# Mutating a nanobody against a RelE/ParE family toxin

The surface this nanobody covered was a mostly helical face of a type II toxin-antitoxin system RelE/ParE family toxin from Bacillota. It combined a hydrophobic patch with several acidic side chains, an arginine and a tyrosine from a neighbouring strand.

Target sequence: MSKYRLIYLPLFQEDLRNAAVYISTVLNNPEAADRLVDKTEKAILNRSESLPGAYQKFPSRHDRKHPYYKIQVEKYGVYYVVYDTEDGPVMEVRRFLHDFQNRSNYL

Starting nanobody: EVQLVESGGGLVQPGRSLTLSCAASGFTSSIKAMGWYRQAPGKQRELVAAIWGEFTDYADSVKGRFTISRDNAKNSIYLQMNSLRPEDTALYYCAASDSYSLRDLYWGQGTQVTVSS

This is the structural model for those sequences.
Amino acid sequence: MSKYRLIYLPLFQEDLRNAAVYISTVLNNPEAADRLVDKTEKAILNRSESLPGAYQKFPSRHDRKHPYYKIQVEKYGVYYVVYDTEDGPVMEVRRFLHDFQNRSNYL
Amino acid sequence: EVQLVESGGGLVQPGRSLTLSCAASGFTSSIKAMGWYRQAPGKQRELVAAIWGEFTDYADSVKGRFTISRDNAKNSIYLQMNSLRPEDTALYYCAASDSYSLRDLYWGQGTQVTVSS
């Protein structure tokens, strides 16, 4: 089965945690924070199971070895790359960024 | 009643390893996060490592040396602590939450880790 191996970068996990903590504590909405985490997990898993698919590249102003792809989850984007290794294909999840962030600084 | 029981602490020399265990019981089916915190004398309790959903988080001071893992069949988490240093000396607490934001923490009683020559 050509299932992609998921790798979550530490920065992605920190991004997601920071968003969840902000929603829960600053916005006082722990249920929305939990829903965001659940939706993000499901969206990533679903994408990994549907790869390689005909997904549109996310434009980048930087010269990158691997193009970024995006999954929209509410007001956030999950940014990932895909590549092959000797142990099979990989979906590497790199960042979780709010739509209004200056993404060129992070991608 | 929710209970978190830690074990595996002790006195070890620098550079050695320990594995901490935490067994959860009496909980609802809805624990969303579990992890390890530590508190050295005179310092604030700090997060060491957590598992939340499919994700993990580590304090910068332990990255590359400590590994958190989970056994869902036993409702347990573990902390593999390699290359221990004297500054890792602390009371280590297991914690669990029914929120990914760690808002309503359940705590264990703690297990002491002492790293000394």
């Amino acid at each position: 089965m050509s299932k992609y191996r998921l790798i979550y970068l530490p920065l992605f996990q920190e991004d997601l945690r920071n968003a969840a903590v902000y929603i829960s504590t600053v916005l006082n909405n722990p249920e929305a924070a939990d829903r965001l985490v659940d939706k993000t997990e499901k969206a990533i898993l679903n994408r990994s199971e549907s790869l390689p698919g005909a997904y549109q590249k996310f434009p980048s102003r930087h010269d990158r070895k691997h193009p970024y792809y995006k999954i929209q989850v509410e007001k956030y984007g999950v940014y990932y790359v895909v590549y092959d290794t000797e142990d099979g294909p990989v979906m590497e999840v790199r960042r979780f960024l709010h739509d209004f962030q200056n993404r060129s600084n992070y991608l | 009643e929710v209970q978190l029981v830690e074990s595996g602490g002790g006195l070890v020399q620098p550079g050695r390893s320990l594995t901490l265990s935490c067994a959860a019981s009496g909980f609802t089916s809805s624990i969303k996060a579990m992890g390890w915190y530590r508190q050295a004398p005179g310092k604030q309790r700090e997060l060491v490592a957590a598992i939340w959903g499919e994700f993990t988080d580590y304090a910068d001071s332990v990255k590359g040396r400590f590994t958190i893992s989970r056994d869902n069949a036993k409702n347990s988490i573990y902390l593999q602590m390699n290359s221990l240093r004297p500054e890792d000396t602390a009371l280590y607490y297991c914690a669990a939450s029914d929120s990914y934001s760690l808002r309503d923490l359940y705590w264990g009683q703690g297990t002491q880790v002492t790293v000394s020559s």

All structures and binding effects here were computed, and confirming them would take experiments. Residues are numbered sequentially along each chain, without an antibody numbering scheme.

The nanobody approached mainly through its CDR2 and CDR3 loops. Each mutant was compared with the baseline, meaning the best design up to that point.

## G53N and F55T

Computed binding went down with G53N and F55T, both in CDR2. The binder's Gly53 had only grazed target Glu41, whereas Phe55 had nestled against Tyr8, Phe12, Gln13, Leu16 and Glu41. The mutant could not be placed reliably on the toxin. Threonine was probably too small to cover that patch, although replacing a flexible glycine may also have strained the loop.

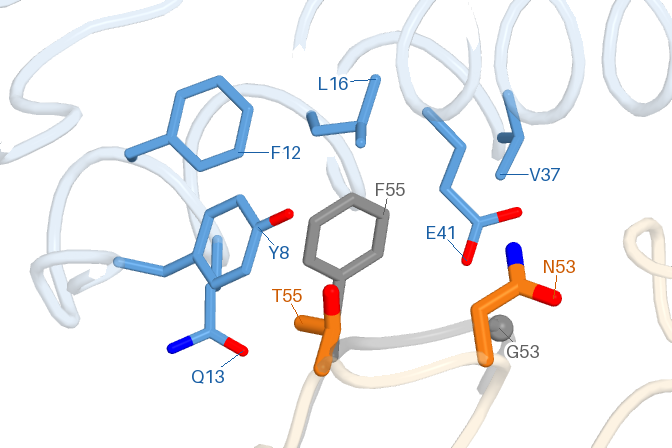
G53N and F55T overlaid on the baseline pose near target Tyr8, Phe12 and Glu41, with old side chains gray, new ones orange and target residues blue. These views use one predicted model apiece and draw its polar contacts as dashes; some don't hold up in repeat predictions, and the text doesn't count them.

## F55Y and R103P

Pairing F55Y with R103P was predicted to weaken binding greatly. In CDR3, Arg103 had hydrogen-bonded to the target's Ser24 backbone and Asn28 while leaning on Pro30. Proline cannot donate those bonds, and tyrosine brought a hydroxyl to the largely nonpolar site of Phe55. With no dependable model of the complex, either could have been responsible.

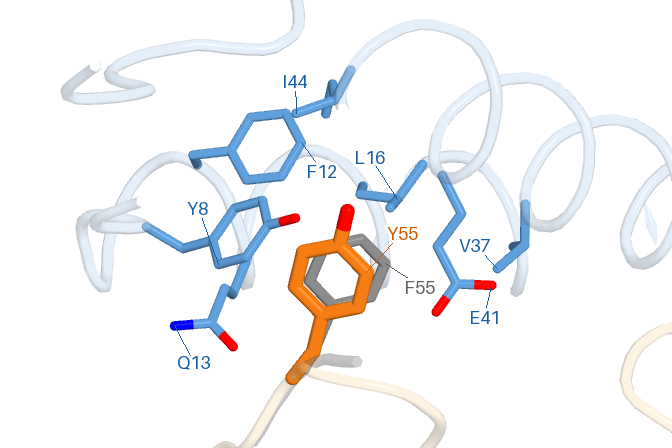
F55Y overlaid on the baseline pose among target Tyr8, Phe12, Leu16 and Ile44.

## W52M

Predicted affinity decreased sharply with W52M alone. This CDR2 tryptophan had rested against the target's Leu16, Arg17 and Val37. The new contacts were uncertain, but methionine is hydrophobic too, so the loss suggested that a flexible chain was a poor substitute for a flat ring.

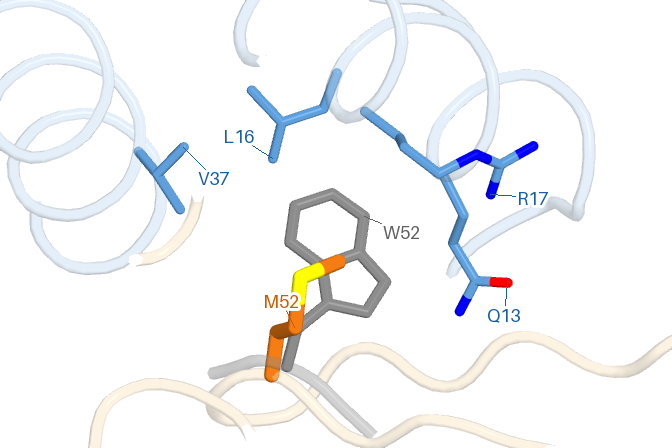
W52M beside target Leu16, Arg17 and Val37.

## E54Y and S101N

The mutant carrying E54Y and S101N was expected to be a much weaker binder. Glu54 in CDR2 had lain against target Glu41, making a backbone hydrogen bond despite their like charges, and Ser101 in CDR3 had hydrogen-bonded to target Ser24. No clear binding mode emerged. Any benefit from removing the charge was apparently outweighed, perhaps by tyrosine's bulk or a poorly fitting asparagine.

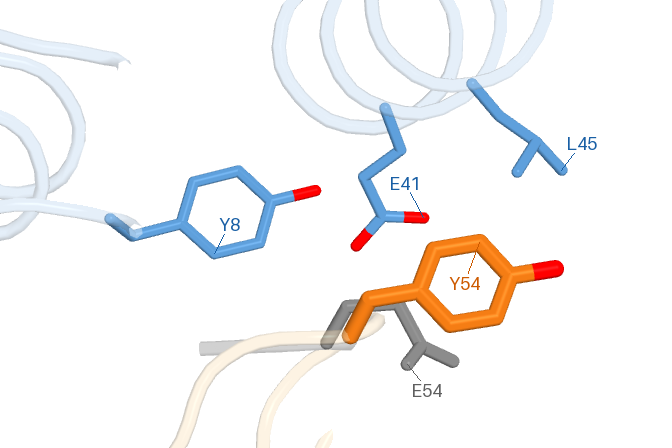
E54Y near target Tyr8, Glu41 and Leu45.

## W52Y

With W52Y, computed binding went down steeply. Tyrosine kept an aromatic ring at the position facing target Leu16, Arg17 and Val37, yet the complex could no longer be modelled with confidence. One plausible reason was its hydroxyl, which is costly to bury without a hydrogen-bond partner.

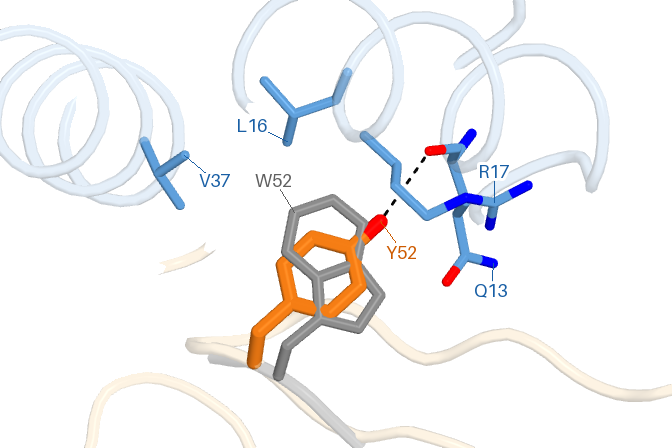
W52Y with target Gln13, Leu16, Arg17 and Val37.

## S99G and Y100H

Together, the CDR3 mutations S99G and Y100H caused a large decrease in predicted affinity. Ser99 and the backbone of Tyr100 had hydrogen-bonded to target Asp34. The tyrosine had also covered Asp34, Val37 and Asp38 and hydrogen-bonded to Asp38. The mutant's placement was unresolved, but losing both hydroxyls and shrinking the ring probably loosened the hold on this acidic stretch.

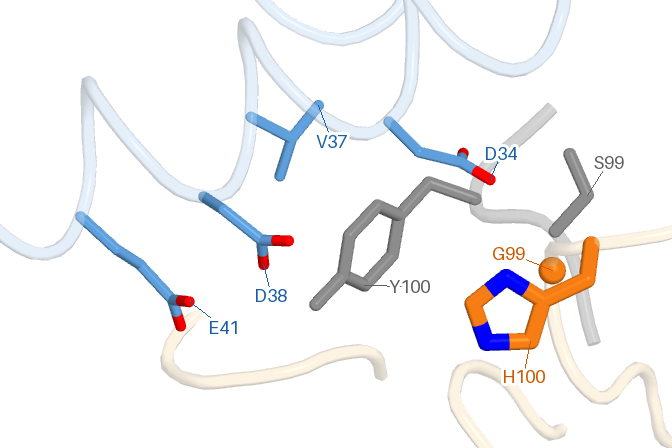
S99G and Y100H superimposed on the baseline pose by target Asp34, Val37 and Asp38.

## F55M and R103I

F55M combined with R103I was predicted to weaken binding. Methionine kept position 55 hydrophobic but lacked the ring that had met target Tyr8 and Phe12. Isoleucine's side chain could not reproduce the arginine's hydrogen bonds to target Ser24 and Asn28. No trustworthy structure showed which loss mattered more.

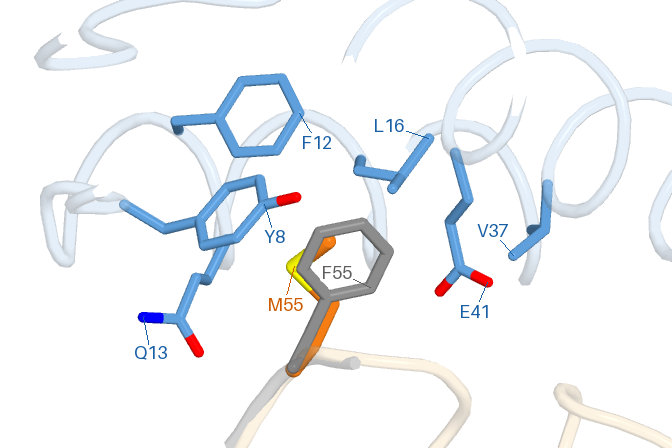
F55M among target Tyr8, Phe12, Gln13 and Leu16.

## W52E and F55W

A far weaker binder was expected from W52E with F55W. The original rings had flanked target Leu16, and their replacements gave no convincing pose. Glutamate would have brought a charge to hydrophobic surface, while tryptophan may have been too large for the space phenylalanine had filled.

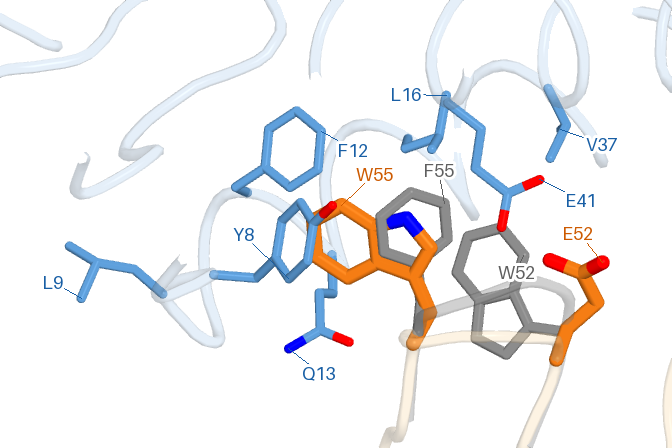
W52E and F55W laid onto the baseline pose near target Phe12, Leu16 and Val37.

## E54Q

Predicted affinity increased with E54Q. Glutamine kept the backbone hydrogen bond and packing with target Glu41 without holding a negative charge next to it. It also touched and hydrogen-bonded to target Tyr8. Relief of repulsion, at almost unchanged size, likely worked together with those new contacts. This mutant became the baseline.

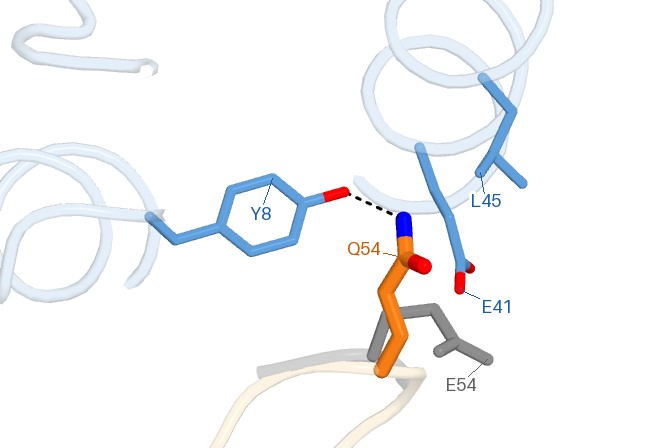
E54Q beside target Tyr8, Glu41 and Leu45.

## S101V

S101V was predicted to strengthen binding. The serine had touched target Val21 and hydrogen-bonded to Ser24, whereas valine sat against Ala20 and Ser24. A small hydrophobic contact seemed to be worth more here than a hydrogen bond competing with water. Elsewhere, the binder's Phe55 regained contact with target Glu41, and Lys32 in CDR1 stopped packing against target Asp34. The baseline now carried E54Q and S101V.

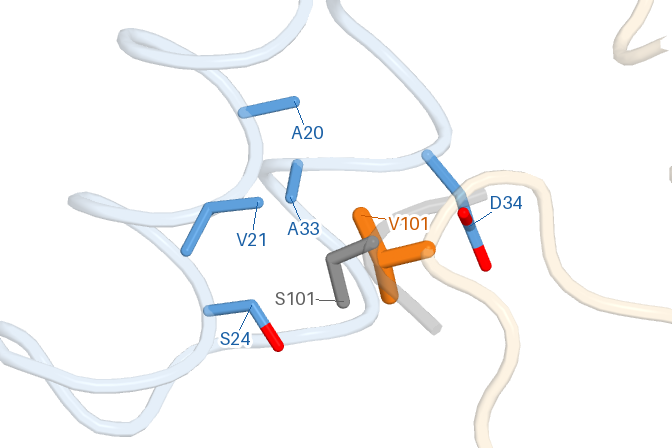
S101V facing target Ala20, Val21 and Ser24.

## F55I and V101I

Computed binding went far down when F55I and V101I were introduced, and the nanobody's position became uncertain. Branched isoleucine may have fitted poorly where the flat Phe55 ring had met target Tyr8, Phe12 and Leu16. The extra carbon at position 101 could also have crowded target Ala20 and Ser24.

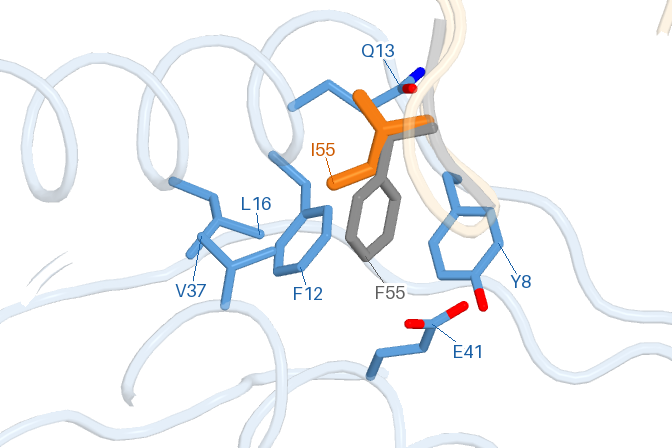
F55I overlaid on the baseline pose by target Tyr8, Phe12 and Leu16.

## F55Q and Y100L

For F55Q with Y100L, predicted affinity decreased greatly. Each loop gave up an aromatic ring: Phe55 from the patch around target Phe12, and Tyr100 from target Asp34, Val37 and Asp38. New contacts could not be assigned, but glutamine's polarity and leucine's inability to replace the hydrogen bond to Asp38 were both plausible costs.

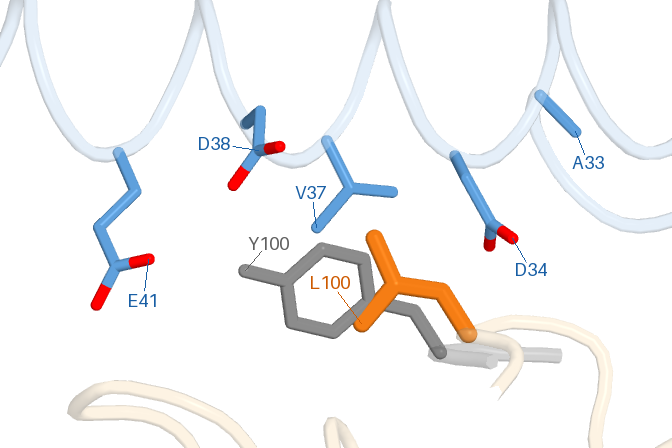
Y100L superimposed on the baseline pose near target Asp34, Val37 and Asp38.

## T56I and V101K

The T56I and V101K mutant was expected to bind much more weakly. Thr56 in CDR2 had reached target Gln13 through a backbone hydrogen bond, which isoleucine could in principle keep. Lysine, long and charged, looked ill suited to valine's spot against target Ala20 and Ser24. Without a reliable pose or separate mutants, the cause stayed open.

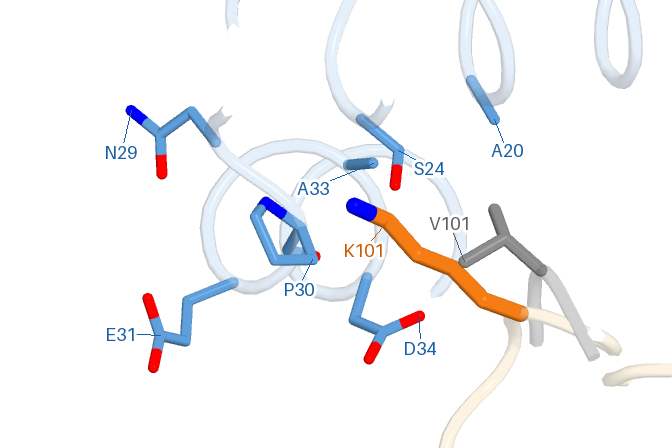
V101K laid onto the baseline pose among target Ala20, Ser24, Pro30 and Asp34.

## W52I

On its own, W52I was predicted to weaken binding severely. Isoleucine lost the tryptophan's contacts with target Leu16, Arg17 and Val37 and merely brushed Glu41. The binder's Gln54 also lost a contact with target Leu45. As with methionine, hydrophobicity without a ring appeared insufficient.

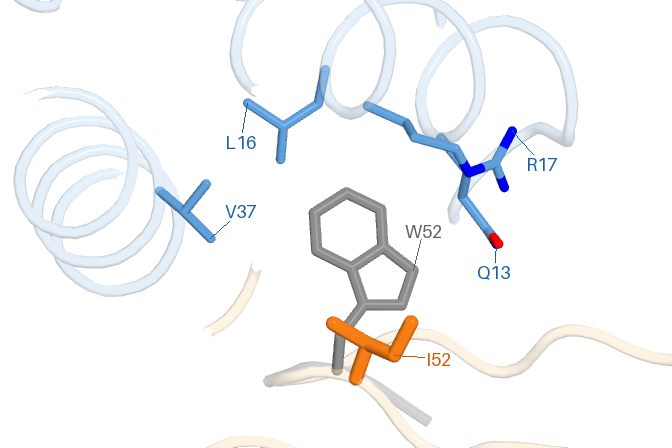
W52I near target Leu16, Arg17 and Val37.

## W52F and D57G

Computed binding went up with W52F and D57G, both in CDR2. Phenylalanine preserved the packing against target Leu16, Arg17 and Val37, consistent with a preference for a ring without a hydroxyl. Glycine gave up Asp57's salt bridge and hardly reached target Arg17.

Nearby, Phe55 gained contact with target Val37 and Thr56 added a hydrogen bond to target Gln13, although framework Asp60 came close to the like-charged target Glu14. The loop may have settled more snugly, but neither mutation could be credited alone. Both joined the baseline.

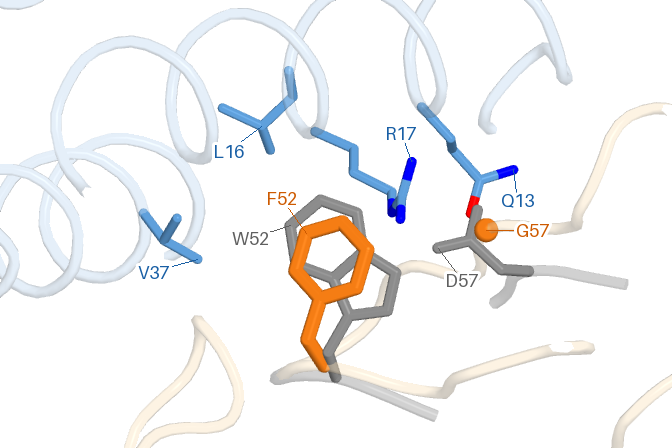
W52F and D57G with target Gln13, Leu16, Arg17 and Val37.

## Q54G and L105P

Adding Q54G and L105P gave what was expected to be a stronger binder. Glycine retained the backbone hydrogen bond to target Glu41 while shedding glutamine's packing against Tyr8 and Glu41. Position 105 in CDR3 made no lasting target contact as either leucine or proline. The contacts did not explain the gain, which may have come from loop shape or stiffness. Both mutations were kept.

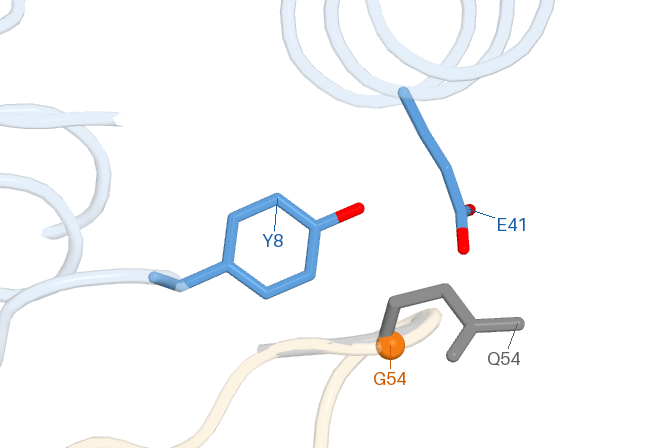
Q54G beside target Tyr8 and Glu41.

## The final design

The best design combined W52F, E54G (by way of glutamine), D57G, S101V and L105P. Its predicted affinity was far higher than the starting nanobody's, and its interface was modelled with confidence.

Final nanobody: EVQLVESGGGLVQPGRSLTLSCAASGFTSSIKAMGWYRQAPGKQRELVAAIFGGFTGYADSVKGRFTISRDNAKNSIYLQMNSLRPEDTALYYCAASDSYVLRDPYWGQGTQVTVSS

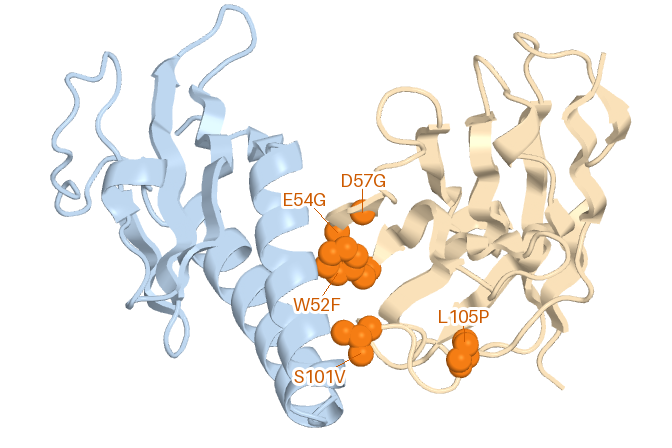
The whole final complex, with the target pale blue, the binder pale orange and side chains that differ from the start as orange spheres.

## What this target wants from a binder

The predictions favored an aromatic core. The binder's Phe52 covered target Leu16, Arg17 and Val37, Phe55 filled the patch around target Tyr8, Phe12 and Leu16, and Tyr100 lay across target Asp34, Val37 and Asp38. Evidence was clearest at position 52, where tryptophan or phenylalanine served, but methionine, isoleucine and tyrosine each sharply lowered computed binding. Every replacement of Phe55 or Tyr100 also lost ground, though always alongside another mutation.

Around that core, the models preferred compact, hydrophobic valine at position 101 and glutamine or glycine at position 54, whose backbone bonded to target Glu41. Polar contacts completed the final interface. Thr56 hydrogen-bonded to target Gln13, Ser99 to Asp34 and Tyr100 to Asp38, while Arg103 and framework Lys63 formed salt bridges with target Glu31 and Glu14, respectively.

The predictions argued against removing the core rings or placing an acidic side chain beside target Glu41. More tentatively, they discouraged replacing Arg103 or going larger than valine at position 101.